Mutational analysis of an antibody Fv modelled against a DUF721 protein

The starting design was an antibody Fv whose heavy chain (HC) and light chain (LC) sat against a largely helical surface of a DUF721 domain-containing protein from Xanthomonadales. Structures and outcomes alike came from computational prediction, with nothing measured in the laboratory.

Target: MARYPALGETLQDMPSLAALVAEARRIGDLDQRLRAVLPPRLAAQCRLANCRDGQLVFLARTPEWASKLRLSSRQLLDEAKLALAVEDLRLTVKVARPDANSPFA

Starting design: VH: EVQLVESGGGLVQPGGSLRLSCAASGFTISGFEIHWVRQAPGKGLEWVGWILASSGNTNYADSVKGRFTISADTSKNTAYLQMNSLRAEDTAVYYCARPAGLDPGSTELQDYLEYWGQGTLVTVSS VL: DIQMTQSPSSLSASVGDRVTITCRASQDIRSYLAWYQQKPGKAPKLLIYSASTLQSGVPSRFSGSGSGTDFTLTISSLQPEDFATYYCQQYYSDPFTFGQGTKVEIK

Predicted structure:
């Protein structure tokens, strides 16, 4: 059977696909946990984008919701520190772009 | 000085339509939610819905979904409540209201309704 | 939806009386509760926000307490201008919901 070298390299990349799926699930579980500490009207307007390098990144639907979300930064960071068993985290809030790839579309 | 002035109330028959205006002054509505709250004669307060004027995002009470539409014209600094398929139970004084502005020192959500208009009466009667 | 239940529906009191109004939420709203005063023919006026924080310009005889589900508005010494209807309101979740109101009348 003729095999491309890229196919063998693709098989070696299967652990990286599993790692990507596991990371997506981890972020989704953390998102649900963290947004549960917010008032429901605020939780509906934001999503956790990622958590890397001591930085917790949330997306807000609009600049106004981003500003409101920043008021809850202590609540989010306190829960995230417990969930991740870390002492140092920073919150970054970004505004989602209004397109089809938006988590709010 | 923050002010909200409602207008457009009046008498309308069941099934009819009416458009209310909420003219804002002393602030720019594009930075705020604008809420509508109504009060039937002799009754309590009922929240109707809000619009975030900059984005056009809205939310409505179940009792008015599909019949009422909130909109805003930021160039006129005015929000609107379009009421369609009106029913007798929609008879009320309609207020527009604005939440508190962001306080940099606050650690909590500040969406309580700080400023209110004086209201406009809508009567739905045969 | 979060139901807000006020008690009493009405009360009669004399100038100088201590007045207490309660408000119960059907679920935990933390401290996302406001109190409003409304006089006949007028819009509601904000008195208290965050359950216990006095709005600027509101007399110190007004106070609020509570968190979670049980909240209280107190007027320590009722004045003639305090005869009005009082509403609690939660701003924790949409839809915003109000208590039924408490009418405070002169005895």
């Amino acid at each position: 059977m003729a095999r491309y070298p890229a196919l063998g390299e693709t098989l070696q990349d299967m652990p990286s696909l599993a790692a990507l799926v596991a990371e997506a699930r981890r972020i989704g579980d953390l998102d649900q946990r963290l947004r549960a500490v917010l008032p429901p009207r605020l939780a509906a307007q934001c999503r956790l984008a990622n958590c890397r390098d001591g930085q917790l990144v949330f997306l807000a639907r609009t600049p106004e919701w981003a500003s409101k979300l920043r008021l809850s930064s202590r609540q989010l960071l306190d829960e995230a520190k417990l969930a991740l068993a870390v002492e140092d985290l920073r919150l970054t809030v970004k505004v989602a772009r209004p397109d089809a790839n938006s988590p709010f579309a | 000085e923050v002010q909200l002035v409602e207008s457009g109330g009046g008498l309308v028959q069941p099934g009819g339509s009416l458009r209310l205006s909420c003219a804002a002054s002393g602030f720019t509505i594009s930075g705020f939610e604008i809420h509508w709250v109504r009060q039937a004669p002799g009754k309590g307060l009922e929240w109707v819905g809000w619009i975030l004027a900059s984005s056009g995002n809205t939310n409505y009470a179940d009792s008015v979904k599909g019949r009422f539409t909130i909109s805003a014209d930021t160039s006129k600094n005015t929000a609107y409540l379009q009421m369609n398929s009106l029913r007798a139970e929609d008879t009320a004084v309609y207020y527009c209201a604005r939440p508190a502005g962001l306080d940099p020192g606050s650690t909590e959500l500040q969406d309580y309704l700080e400023y209110w208009g004086q209201g406009t009466l809508v009567t739905v009667s045969s | 939806d979060i139901q807000m239940t006020q008690s009493p529906s009405s009360l009669s009191a004399s100038v100088g009386d201590r007045v207490t109004i309660t408000c119960r939420a059907s679920q935990d709203i933390r401290s996302y509760l406001a109190w409003y005063q409304q006089k006949p023919g007028k819009a509601p006026k904000l008195l208290i926000y965050s359950a216990s924080t006095l709005q600027s310009g509101v007399p110190s005889r007004f106070s609020g307490s509570g968190s979670g589900t049980d909240f209280t508005l107190t007027i320590s010494s009722l004045q003639p201008e305090d005869f009005a209807t009082y509403y609690c309101q939660q701003y924790y979740s949409d839809p915003f919901t109000f208590g039924q109101g408490t009418k405070v009348e002169i005895k």

Numbering is sequential along each chain, and residues without an HC or LC label are the target's. HC E33 and HC D111 each formed salt bridges with R41 and K68, and R41 also paired with LC D94 and rested against LC F96. In CDR-H2, HC W50 lay against W65, HC L52 met T62 and E64, and HC S54 hydrogen-bonded to E64. In CDR-H3, HC L102 touched S67, and HC L109 touched P39 and K68. LC Y32, LC Y92 and LC S93 together covered P39 and P40, while LC R30 hydrogen-bonded to the V37 backbone. Each mutant was built on and compared with the template, the best design to that point.

With HC L52M, the predicted association with the target improved. Leucine had packed against T62 and E64, whereas methionine met E64 and W65, its flexible thioether perhaps suiting the indole ring. This mutant became the template.

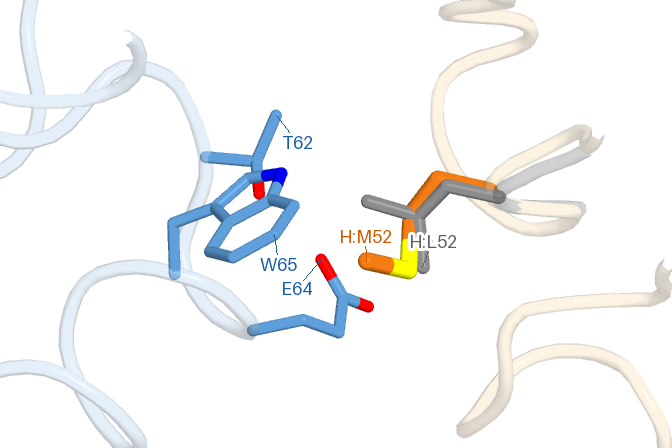
HC L52M beside T62, E64 and W65, with the old side chain gray, the new one orange and target residues blue. Dashes in these pictures mark polar contacts in a single prediction; some don't hold up in repeat predictions, and the text doesn't count them.

With HC E33I/LC R30D, the modelled grip was far worse, and no reliable pose emerged. Isoleucine could not replace the salt bridges to R41 and K68, nor could an aspartate side chain donate a hydrogen bond to the V37 backbone. Either loss may have been responsible.

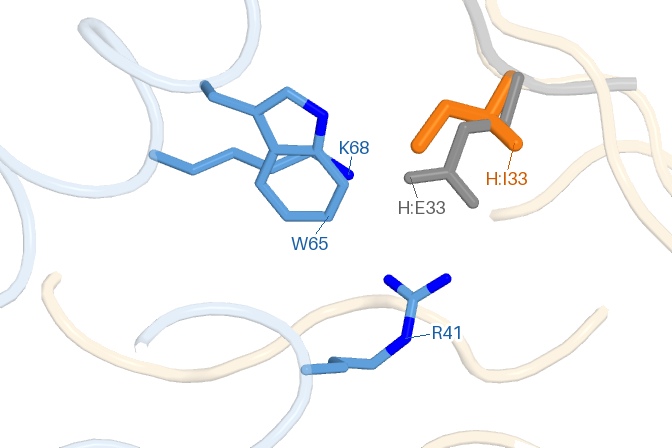
HC E33I overlaid on the template's pose, with R41, W65 and K68.

HC S55D/L102P was predicted to make the binder more potent. At HC 55, aspartate packed against T62, which serine had only grazed, while proline at HC 102 kept little of leucine's contact with S67. HC E33 also gained contact with W65. The two mutations' contributions could not be separated, and both were carried forward.

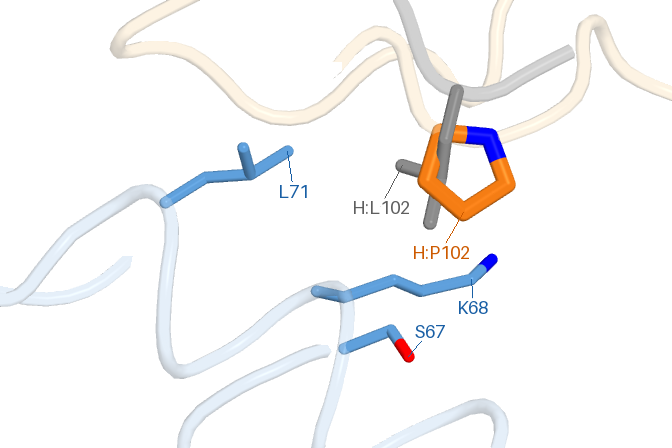
HC L102P with S67, K68 and L71.

LC Y92M left predicted binding essentially unaltered. Methionine covered P39 and P40 as tyrosine had, suggesting that the ring was dispensable. A new backbone-to-backbone hydrogen bond with R41 brought no evident benefit, and the template kept tyrosine.

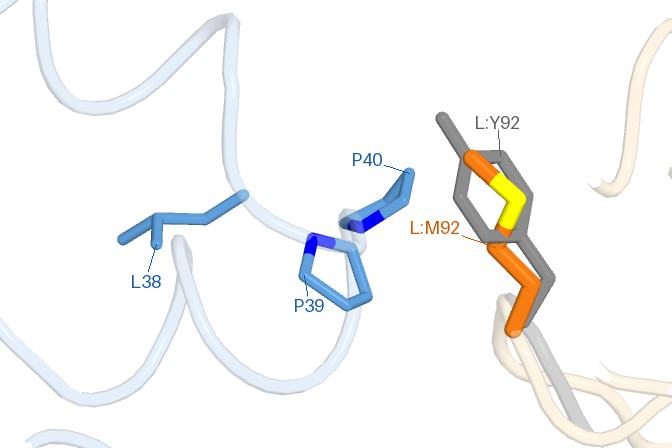
LC Y92M with L38, P39 and P40.

After HC N57D/LC Y32S, the binder was expected to hold on far more loosely than the template, and its placement was uncertain. HC N57 had rested against R61, and LC Y32 against P39. An aspartate might seem well suited to a neighbouring arginine, but serine offered little surface to cover a proline, and neither effect was isolated.

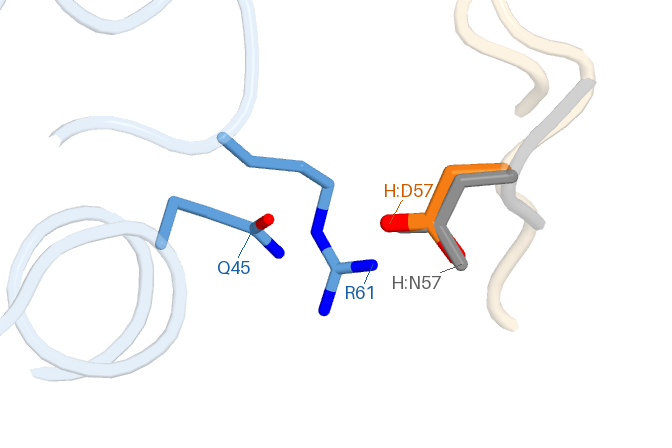
HC N57D overlaid on the template's pose, with Q45 and R61.

With HC L109F, the computed association deteriorated. Phenylalanine kept leucine's contacts with P39, R41 and K68 and reached L42 and W65 as well. The rigid ring may have crowded the nearby salt bridges, offsetting its wider coverage.

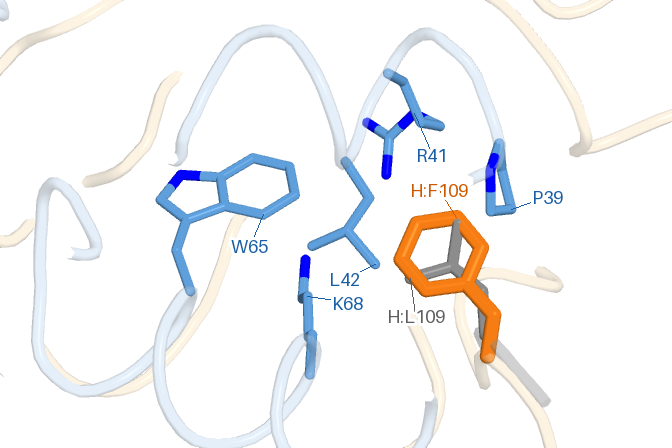
HC L109F with P39, R41, L42, W65 and K68.

With HC S54D, the binder was predicted to grip far worse. Serine's hydrogen bond to E64 gave way to a carboxylate pressed against that same acidic residue, making charge repulsion the likely cause. HC E33 also lost its contact with W65.

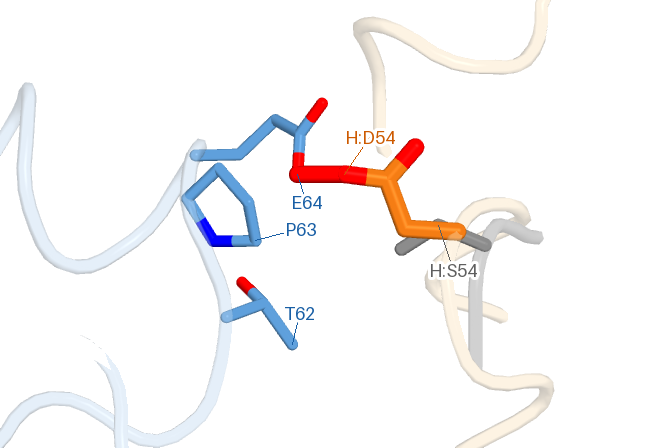
HC S54D with T62, P63 and E64.

LC S93G/D94G rendered the modelled binder far less potent, with no dependable pose. The glycines removed the side chains that had touched P40 and formed a salt bridge with R41. They may also have made CDR-L3 too flexible.

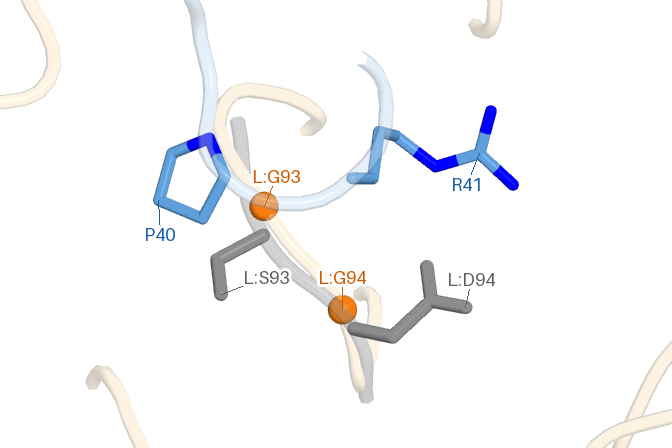
LC S93G/D94G overlaid on the template's pose, with P40 and R41.

LC Y92I produced about the same predicted binding. Like methionine, isoleucine preserved tyrosine's packing against P39 and P40 and added a main-chain hydrogen bond with R41. Hydrophobic side chains of quite different shapes thus appeared adequate here. The template was unchanged.

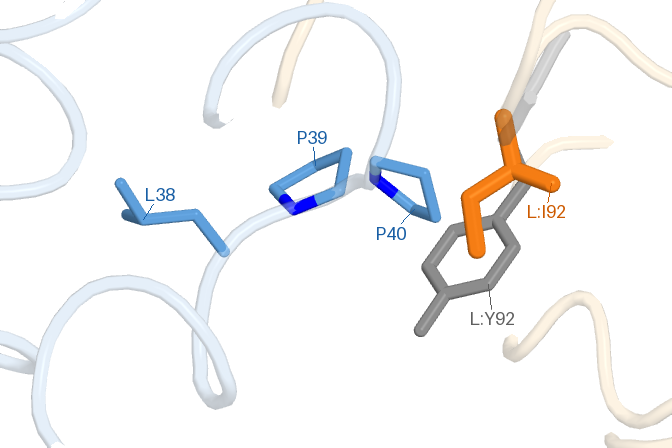
LC Y92I with L38, P39 and P40.

After HC D103Y/LC D94L, the predicted hold was far looser, and the binder could not be placed reliably. HC D103 had only brushed L71, whereas LC D94 had paired with R41. Loss of that salt bridge was the simpler explanation, although the bulky tyrosine could have contributed.

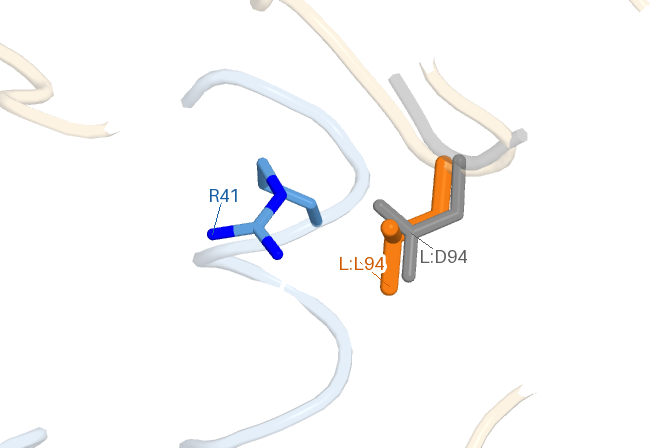
LC D94L overlaid on the template's pose, with R41.

With HC G31I, the modelled association deteriorated sharply. Glycine and isoleucine each made only marginal contact with E64, so the contacts did not explain the result. CDR-H1 may have needed a backbone conformation that a β-branched residue adopts poorly.

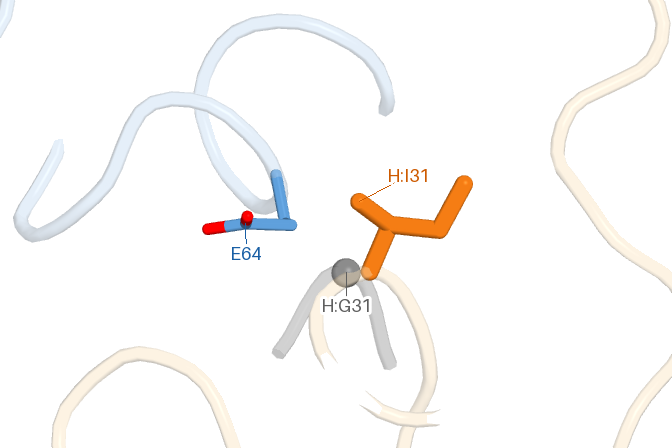
HC G31I with E64.

With HC S30R/LC D94E, the computed grip was far worse and the pose uncertain. HC S30 had scarcely reached E64, while LC D94 had formed a salt bridge with R41. Glutamate preserved the charge, so its extra length, the arginine added to CDR-H1, or both may have disturbed the fit.

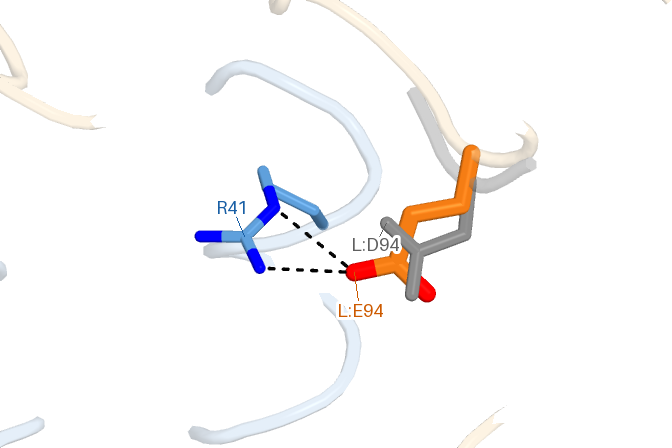
LC D94E with R41.

HC N57R was predicted to leave the binder far less potent, and no convincing pose was found. Asparagine had lain against R61, where a longer, positively charged side chain would probably meet repulsion or crowding.

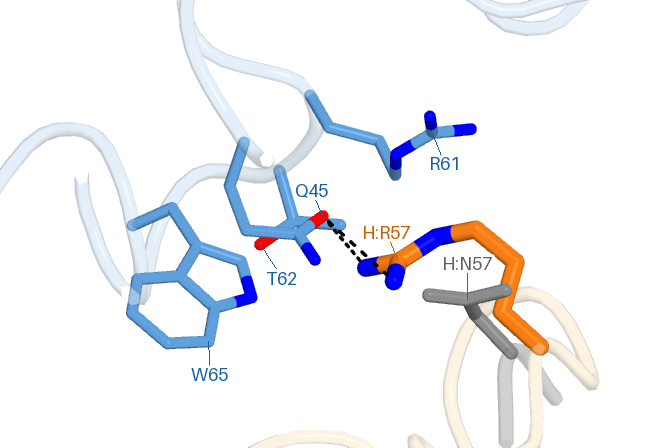
HC N57R with Q45, R61, T62 and W65.

LC R30V/D94L produced far weaker predicted binding, with no reliable placement. The nonpolar side chains could supply neither the hydrogen bond to the V37 backbone nor the salt bridge to R41, and both losses may have mattered.

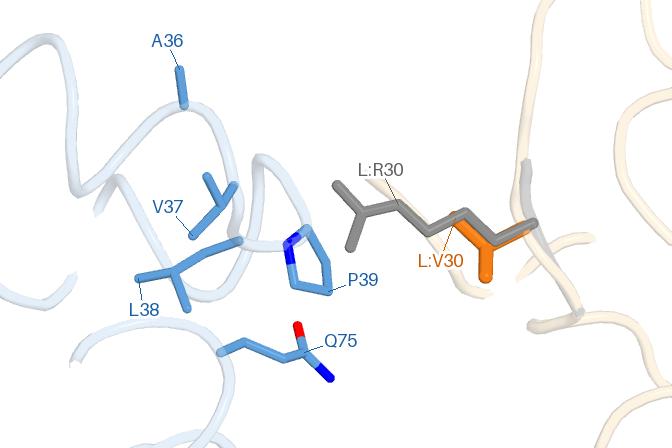
LC R30V overlaid on the template's pose, with A36, V37, L38, P39 and Q75.

After LC Y32L, the binder was predicted to hold on more tightly than the template. Both side chains packed against P39, so the contacts alone did not account for the gain. Leucine may have fitted the proline ring more snugly while keeping the nonpolar surface that serine lacked. This mutant became the template.

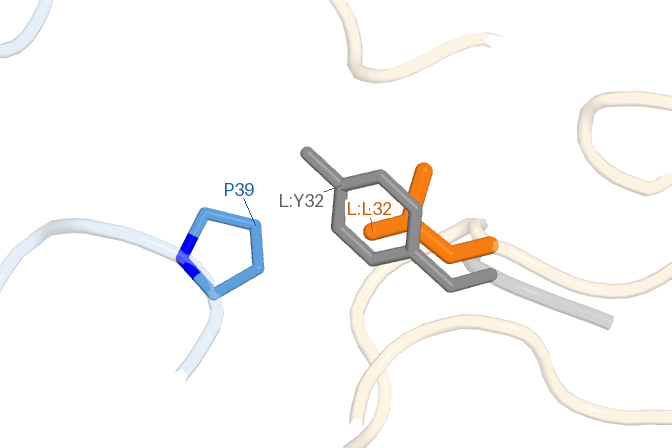
LC Y32L with P39.

With HC S54E/E108V, the predicted association deteriorated greatly, leaving no trustworthy pose. HC S54 had hydrogen-bonded to E64, and HC E108 to Q75. Glutamate was probably repelled by E64, as inferred for aspartate at this position, but valine's inability to bond to Q75 could also have counted.

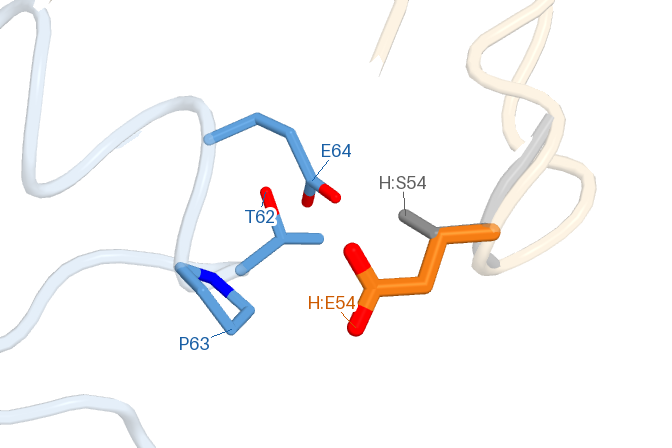
HC S54E overlaid on the template's pose, with T62, P63 and E64.

With LC R30Y, the modelled binder gripped far worse. Arginine had hydrogen-bonded to both the V37 backbone and Q75, whereas tyrosine found no stable contact. The heavy chain's contacts shifted too: HC W50 met R41, HC S54 packed against E64 and HC D55 hydrogen-bonded to W65, while HC E33, HC N57 and HC L109 lost their packing against W65, R61 and R41, respectively. The arginine may therefore have helped to orient the whole Fv.

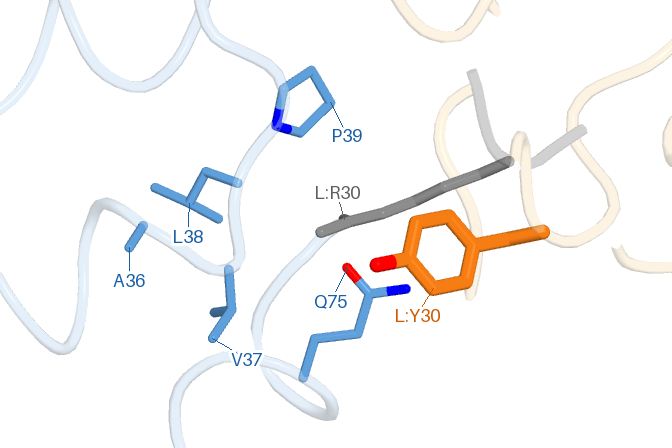
LC R30Y with A36, V37, L38, P39 and Q75.

The best design overall carried HC L52M/S55D/L102P and LC Y32L. It was predicted to bind far better than the starting design, through a confidently modelled interface that retained the original salt bridges and had HC P102 resting against S67.

Final design: VH: EVQLVESGGGLVQPGGSLRLSCAASGFTISGFEIHWVRQAPGKGLEWVGWIMASDGNTNYADSVKGRFTISADTSKNTAYLQMNSLRAEDTAVYYCARPAGPDPGSTELQDYLEYWGQGTLVTVSS VL: DIQMTQSPSSLSASVGDRVTITCRASQDIRSLLAWYQQKPGKAPKLLIYSASTLQSGVPSRFSGSGSGTDFTLTISSLQPEDFATYYCQQYYSDPFTFGQGTKVEIK

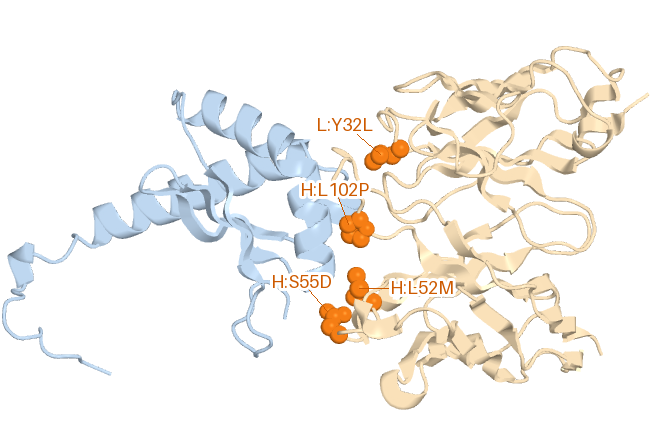
The final complex, with the target pale blue, the binder pale orange and side chains that differ from the start as orange spheres.

The predictions favored an acidic cluster around R41 and K68, supplied by HC E33, HC D111 and LC D94. Every mutant that altered this cluster fared far worse, although each carried a second mutation and HC D111 was never varied. They also favored a long hydrogen-bond donor, arginine, at LC 30 for V37 and Q75, a small neutral donor, serine, at HC 54 for E64, and retention of HC N57 and HC G31.

At the nonpolar contacts, fit appeared to matter more than size. The preferred residues were methionine at HC 52 against W65 and leucine at LC 32 and HC 109 against P39, while LC 92 accepted tyrosine, methionine or isoleucine. HC D55 and HC P102 were supported only as a pair. The predictions argued against placing an acid at HC 54 beside E64, an arginine at HC 57 beside R61 or a phenylalanine at HC 109, and against exchanging the polar anchors for hydrophobic side chains.